# Nanobody designs against a Rhodobacterales DUF3764 protein

The nanobody covered a mixed surface on its target, a DUF3764 domain-containing protein from Rhodobacterales. Helices offered methionine and leucine side chains bordered by acidic residues and a histidine, while neighboring strands offered hydrogen-bond partners. All structures and outcomes here came from computational prediction, and binding was never measured.

Target sequence: MKTQVMTFNISNTFEEWVESFDSHRELQAAAGMMPLFRGPHEDDPQKVCVVIQVEDDAKLAAFMAENEASILESGHLLHTTESNTYL

Starting nanobody: QVQLQESGGGLVQPGGSLRLSCAASGRIPGFYQMSWFRQAPGKEREFVAVATRGGSATFYADSVQGRFTVSRDDAKNTVYLQMNSLKPEDTAVYYCAIIPWSASSGVQHYWGQGTQVTVSA

Here is the predicted structure of the unmutated complex.
Amino acid sequence: MKTQVMTFNISNTFEEWVESFDSHRELQAAAGMMPLFRGPHEDDPQKVCVVIQVEDDAKLAAFMAENEASILESGHLLHTTESNTYL
Amino acid sequence: QVQLQESGGGLVQPGGSLRLSCAASGRIPGFYQMSWFRQAPGKEREFVAVATRGGSATFYADSVQGRFTVSRDDAKNTVYLQMNSLKPEDTAVYYCAIIPWSASSGVQHYWGQGTQVTVSA
Repeated sequence: MKTQVMTFNISNTFEEWVESFDSHRELQAAAGMMPLFRGPHEDDPQKVCVVIQVEDDAKLAAFMAENEASILESGHLLHTTESNTYL
Repeated sequence: QVQLQESGGGLVQPGGSLRLSCAASGRIPGFYQMSWFRQAPGKEREFVAVATRGGSATFYADSVQGRFTVSRDDAKNTVYLQMNSLKPEDTAVYYCAIIPWSASSGVQHYWGQGTQVTVSA
């Protein structure tokens, strides 16, 4: 079990992004992913933090591949992503 | 290790068009996006466009929306940027980037060397 802390920018409003993120909850659970936190930066609502527990990297990679279009359409700008992993 | 090679830059008049290409070779990560960035003299590098694998989802910077189109040829690992209605403010070095996703190592950008686009009367 790994905990991943991610920050990234979004091209949509936070309200639009969070609706999309939350709509994936059942798919995330099936992939062994459990979000612990999601929220905007206090000074920039288009900068987002997600904290998520991940059972293994292979399940995460499969989830990302299956949902690539919806993740990009939610506004997640991958080039802005910073990620740190904790055990 | 991935290698990126941009081409297609040049000198063009305002209102003209150019098509940039970027071919990726080497060991490419399993999940990744291909993007275009640009850097004008005296300015910071800025995002231009990004495409998913297969090209079904795209995003553009506001300054190029409606004028630029990003596309991909997955068989060639090549991303394209069709630039129409070019303006002098589009003058910059254009960089191709691969942005892989990795849960264990974080996000790491792979950059090409850039191609010069100059738009002048």

Numbering is sequential along each chain and follows no antibody scheme. Initially, the binder's CDR1 lay against target M64, E68 and L78, and CDR2 against E68, A69 and L72. Binder framework residues F37 and F47 met target H79, while CDR3 reached across helices and strands.

## Design 1

Q33->I/F59->I raised predicted affinity greatly and became the running best. In CDR1, I33 kept the glutamine's contact with target L78 and added H79, plausibly a better match for that largely nonpolar patch. In CDR2, I59 only grazed target L72 and L77, where phenylalanine had rested against L72.

The binder shifted, gaining hydrogen bonds from its T52 to target E68 and its W101 to target Q4, while its F31 and F37 lost contacts. The two replacements' contributions could not be separated here.

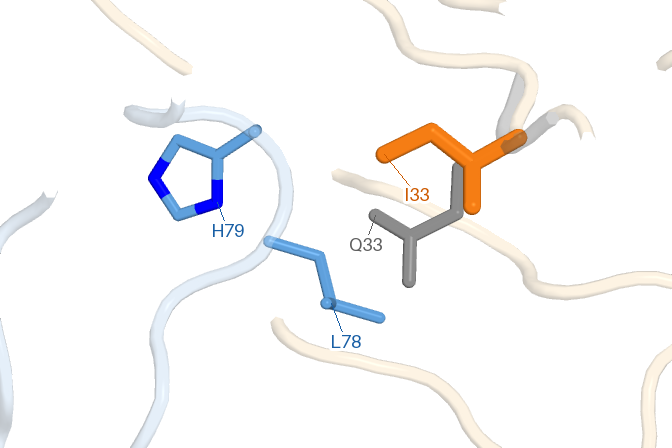
Q33->I near target L78 and H79, with the old binder laid onto the new pose, the old side chain gray, the new one orange and target residues blue. In every panel, a dashed line is a polar contact in that particular model; the text goes by what most predictions agree on, which may be fewer bonds.

## Design 2

S104->Q/V107->Q was predicted to weaken binding severely. In CDR3, S104 had made a backbone hydrogen bond to target K2, and V107 had lain along target T81, E82 and S83. The variant could not be placed reliably, so crowding by the longer glutamines was only a possible explanation.

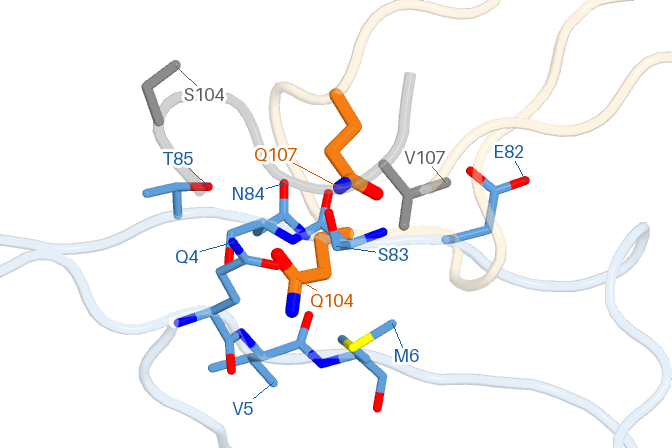
S104->Q/V107->Q laid onto the earlier pose, near target Q4, M6, E82 and S83.

## Design 3

Restoring phenylalanine with I59->F was expected to hurt badly. The ring engaged target S11, L72 and L77 more fully than isoleucine had, but the hydrogen bonds from binder T52 to target E68 and binder W101 to target Q4 disappeared. In this sequence, the added local contact may have come at the expense of fit elsewhere.

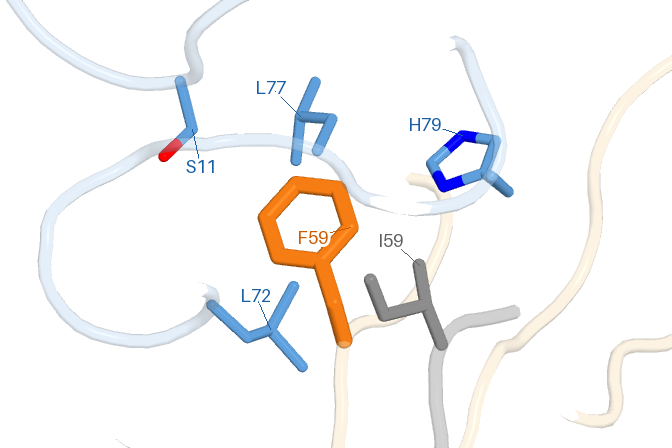
I59->F beside target S11, L72, L77 and H79.

## Design 4

With S105->R/G106->E, predicted affinity fell sharply. Both original CDR3 residues had only brushed the target strand around S83 and T85, and the variant had no dependable placement. Such light contacts explained little, though losing glycine's flexibility could have disturbed the loop.

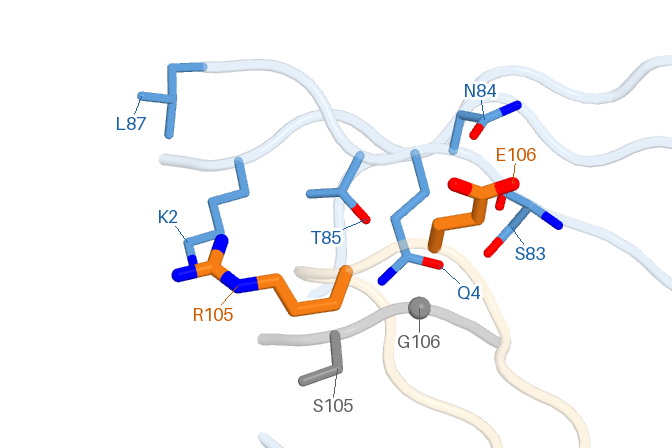
S105->R/G106->E overlaid on the earlier pose, near target Q4, S83 and T85.

## Design 5

T52->S/A103->V was predicted to be very harmful. Binder T52 had hydrogen-bonded to target E68 and touched L72. Binder A103 had nestled against target V54 and D56, with backbone hydrogen bonds to Q4 and D57. The new arrangement was uncertain, and either the lost methyl group or the added branching could have been responsible.

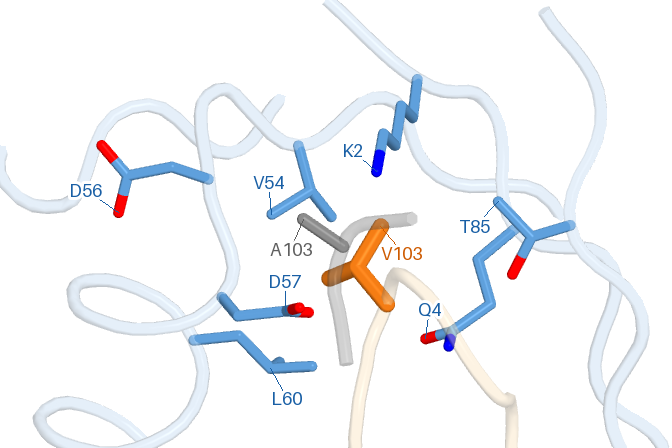
A103->V among target Q4, V54, D56 and D57.

## Design 6

V107->I alone lowered predicted affinity steeply. Valine had fitted along target T81, E82 and S83, with a backbone hydrogen bond to S83. One extra carbon left the binder without a trustworthy position, suggesting little spare room beside this strand.

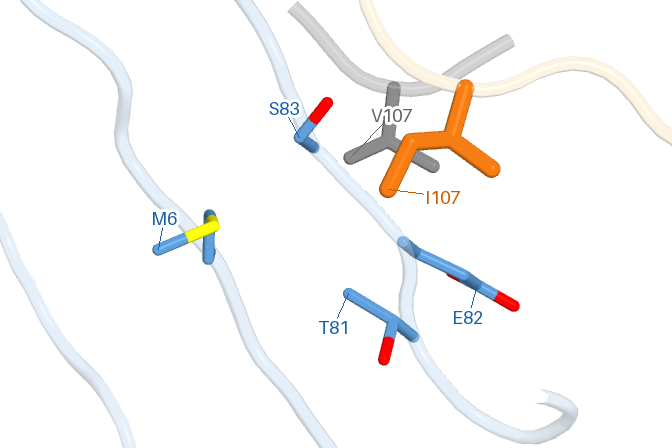
V107->I next to target M6, T81, E82 and S83.

## Design 7

F31->I/V50->A/R53->H was expected to hurt considerably. Binder F31 had leaned on target M64, while V50 and R53 had skimmed target H79 and E68, respectively. The replacements removed a phenyl ring, nonpolar bulk and probably a charge, but no reliable complex emerged to show which mattered.

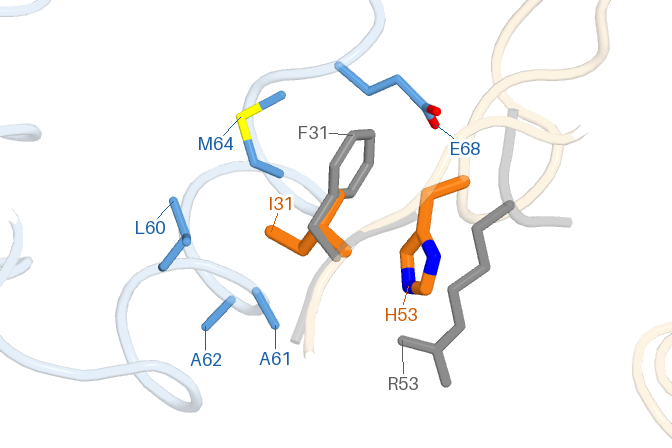
F31->I and R53->H superimposed on the earlier pose, near target A61, M64 and E68.

## Design 8

A large drop in predicted affinity followed G30->S/T52->S/W101->V. Binder W101 had contacted target M6, M33, L60 and M64 and hydrogen-bonded to Q4, and valine has neither that reach nor a side-chain donor. This was a plausible cause, but the variant's placement was uncertain, and binder G30, near target A61, and T52, on target E68, changed too.

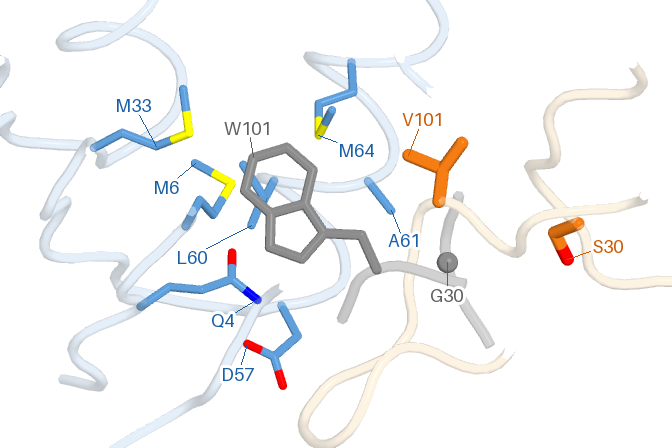
W101->V and G30->S with target Q4, M6, M33, L60 and M64.

## Design 9

A57->S/I59->F/P100->S was predicted to strengthen binding and became the running best. Binder S57 traded alanine's contact with target L72 for a light touch on E68, A69 and L72. Binder F59 settled against target L77 and H79, while position 100 had no consistent target contact before or after.

Phenylalanine alone had been unfavorable in design 3, so its effect apparently depended on the accompanying serines. They may have altered how the loops sat, though neither was tested separately.

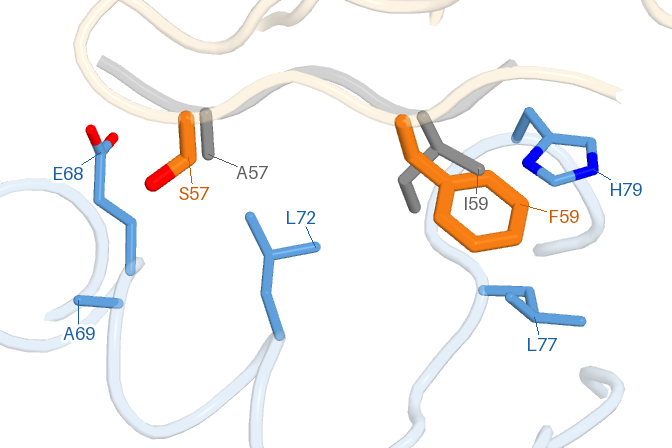
I59->F and A57->S near target E68, A69, L72, L77 and H79.

## Design 10

Predicted affinity fell with S57->D/S104->I. Binder D57 contacted target L72, and binder I104 kept the backbone bond to target K2 while meeting target D57. However, binder S56 lost its hydrogen bond to target E68. An acid near that glutamate, or a nonpolar group against the target's aspartate, may have been unfavorable.

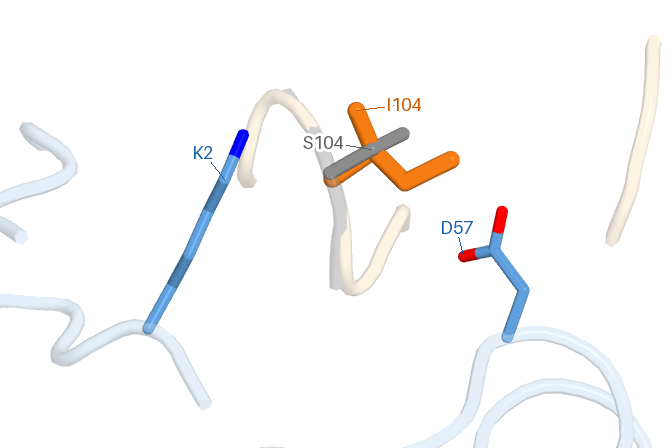
S104->I beside target K2 and D57.

## Design 11

I99->P/W101->F/A103->N was predicted to be highly harmful. These CDR3 positions had engaged target H79, the nonpolar cluster around M6 and M64, and the V54 to D57 stretch, respectively. No convincing binding mode remained. Proline's rigidity, the lost indole and asparagine's bulk were all possible causes.

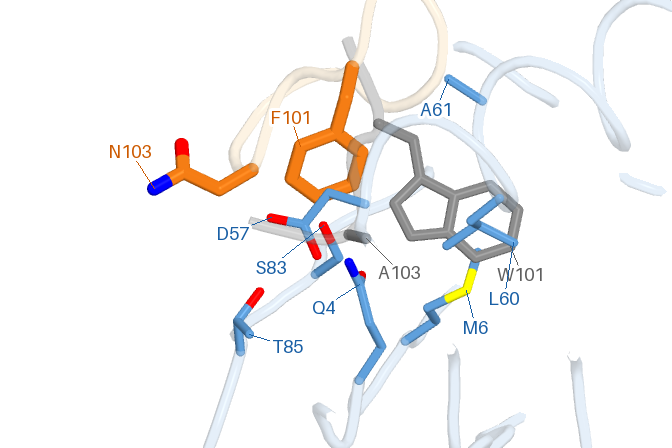
W101->F and A103->N near target Q4, M6, D57 and L60.

## Design 12

F31->W/G106->I/V107->K was expected to hurt. Binder W31 extended beyond target M64 to A61, A65 and L78 and hydrogen-bonded to E68, while I106 found no lasting partner. Binder K107 formed a salt bridge with target E82 but lacked valine's backbone bond to S83. The binder shifted and its T52 and S56 lost their bonds to target E68, so the losses may have outweighed the attractive new contacts.

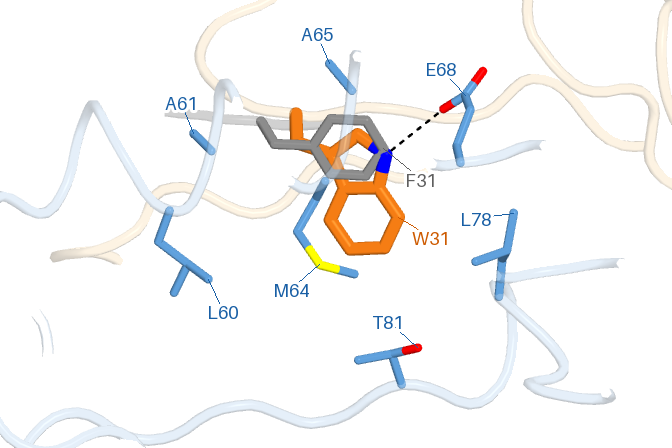
F31->W with target A61, M64, A65, E68 and L78.

## Design 13

F31->N/S57->R/A103->S weakened predicted binding drastically. It put polar groups where binder F31 had met target M64 and A103 had met target V54, and a long charged chain where serine had skimmed target E68. With the complex poorly defined, no single replacement could be blamed.

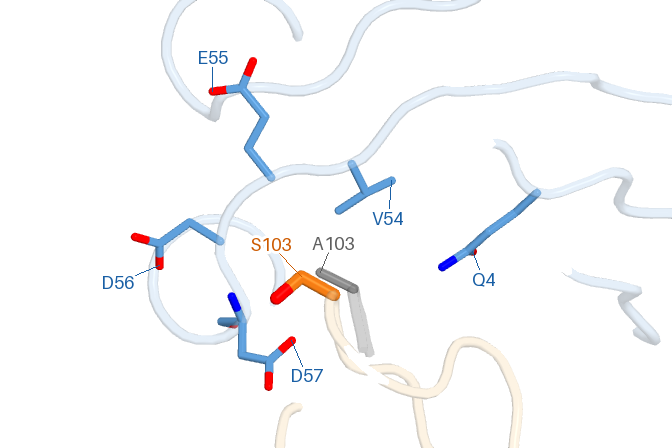
A103->S laid onto the earlier pose, near target Q4, V54, D56 and D57.

## Design 14

For R53->P/S102->F/V107->E, predicted affinity fell far below the running best. Binder R53 had grazed target E68, S102 had made a backbone bond to target Q4, and V107 had lain against target E82. The variant's position was unresolved. Proline could have strained CDR2, phenylalanine crowded CDR3, or glutamate repelled target E82.

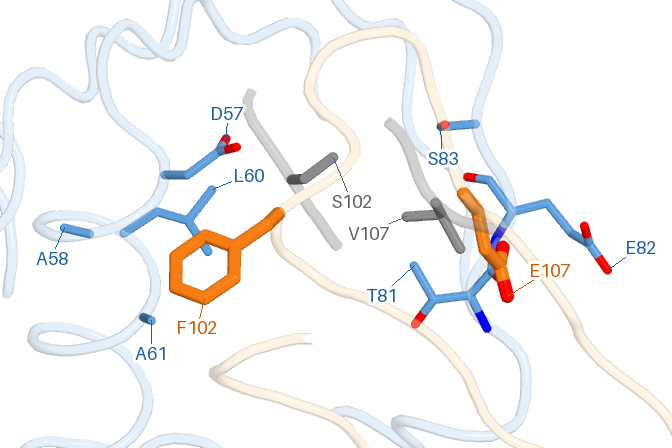
V107->E and S102->F overlaid on the earlier pose, near target D57, L60, E82 and S83.

## Design 15

S57->A/I99->S/H109->Y was predicted to be strongly harmful. Binder S99 gave up isoleucine's contact with target H79, although Y109 reached that histidine and retained a bond to the target's T81 backbone. Binder A57 touched target A69, but T52 and S56 lost their bonds to target E68. The tyrosine's new contacts apparently could not offset the losses.

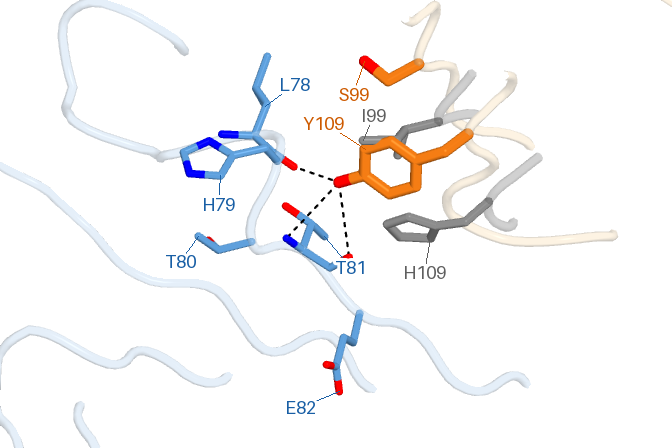
H109->Y and I99->S beside target L78, H79, T81 and E82.

## Design 16

G30->S/A103->L was expected to hurt greatly. Binder position 30 stayed peripheral, near target A61. Binder L103 spread onto target K2 and L60 and gained a backbone bond to T85, but lost the one to Q4. Binder S104 also lost its bond to target K2, as did T52 and S56 to target E68. Leucine's bulk may have displaced the loop, although it was not tested alone.

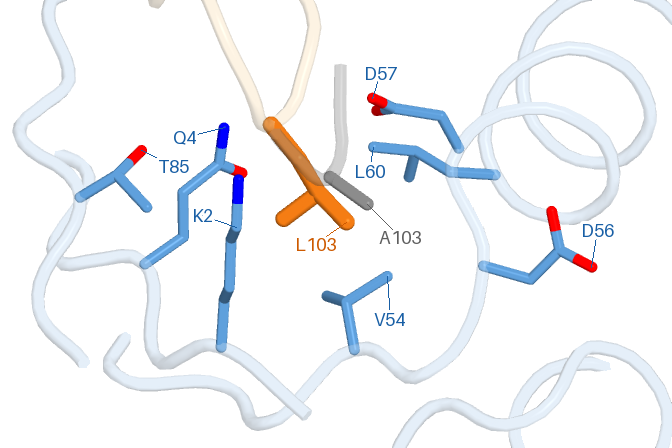
A103->L among target K2, Q4, V54, D57, L60 and T85.

## Design 17

T52->I raised predicted affinity and became the running best. Isoleucine gave up threonine's hydrogen bond to target E68, yet stayed against that residue and added L72 and L78. Binder F31 also gained target L78, while S56 lost its bond to target E68. Covering the two leucines seemed to be worth more than those polar interactions.

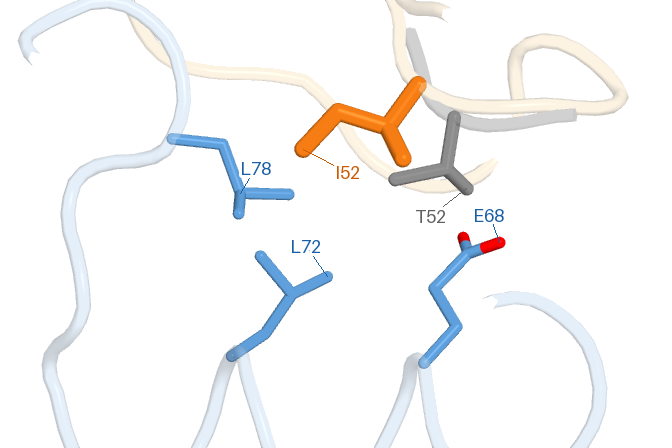
T52->I with target E68, L72 and L78.

## Design 18

F31->W/I52->H/G106->L was predicted to weaken binding markedly. Binder W31 added target A61 and E68, and L106 pressed against target Q4, M6, L60 and S83. Binder H52, however, kept only target L72, losing E68 and L78. Poorer coverage by the more polar histidine, or strain from the other two replacements, could have accounted for the result.

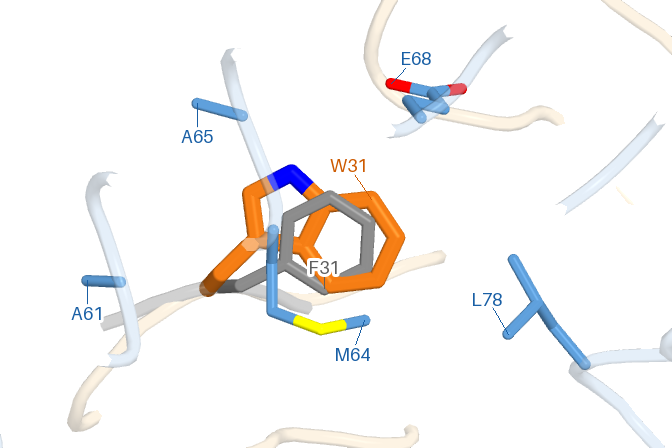
F31->W near target A61, M64, A65, E68 and L78.

## Design 19

G30->V lowered predicted affinity. Glycine had grazed target A61, and valine added only a faint contact with D57. Neighboring binder F31 exchanged target A65 and L78 for A61, and binder I33 lost target H79. A branched residue may have reshaped CDR1, at a cost that a regained bond from binder W101 to target Q4 did not repay.

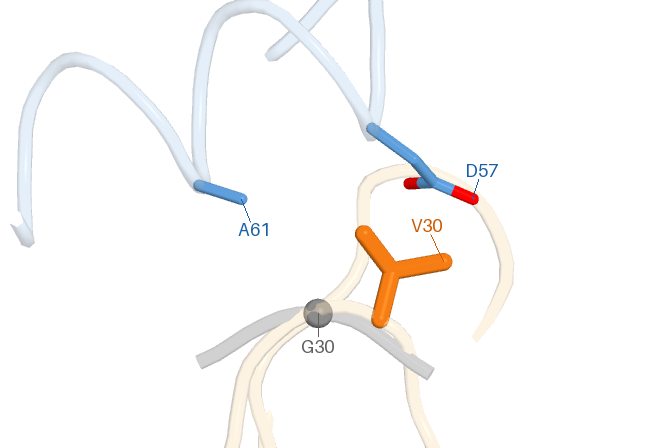
G30->V beside target D57 and A61.

## The overall best and what the target favored

Design 17 was the overall best, with predicted affinity far above the start. It carried Q33->I/T52->I/A57->S/P100->S, with position 59 back at its original phenylalanine.

Final nanobody: QVQLQESGGGLVQPGGSLRLSCAASGRIPGFYIMSWFRQAPGKEREFVAVAIRGGSSTFYADSVQGRFTVSRDDAKNTVYLQMNSLKPEDTAVYYCAIISWSASSGVQHYWGQGTQVTVSA

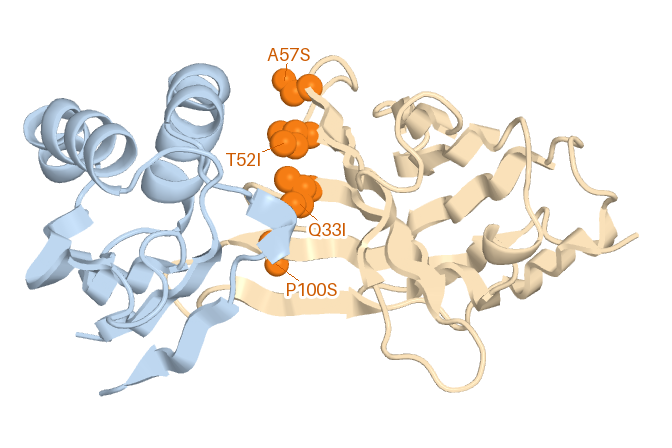
The final complex, with the target pale blue, the binder pale orange and side chains that differ from the start shown as orange spheres.

The predictions favored nonpolar coverage of the target's helical face. In the confidently modelled final interface, binder F31 and W101 covered target M64 and L78, and binder I52 spanned target E68, L72 and L78. Binder I33, F47, V50, F59 and I99 surrounded target H79, while the small, polar binder S57 hydrogen-bonded to target E68. Isoleucine at binder position 52 had direct support from a single replacement, whereas phenylalanine at 59 depended on context.

Along the strands and adjoining loops, the predictions favored compact CDR3 residues. Binder S102, A103, S104 and V107 together made backbone hydrogen bonds to target K2, Q4, D57 and S83, and binder H109 bonded to the target's T81 backbone.

The predictions argued against enlarging binder G30 or V107, each unfavorable on its own. They also disfavored shrinking binder W101 or adding bulk at positions 102 to 106, though that evidence came from combined replacements. Extra side-chain contacts were generally not expected to help when they disturbed the loop's existing backbone hydrogen bonds.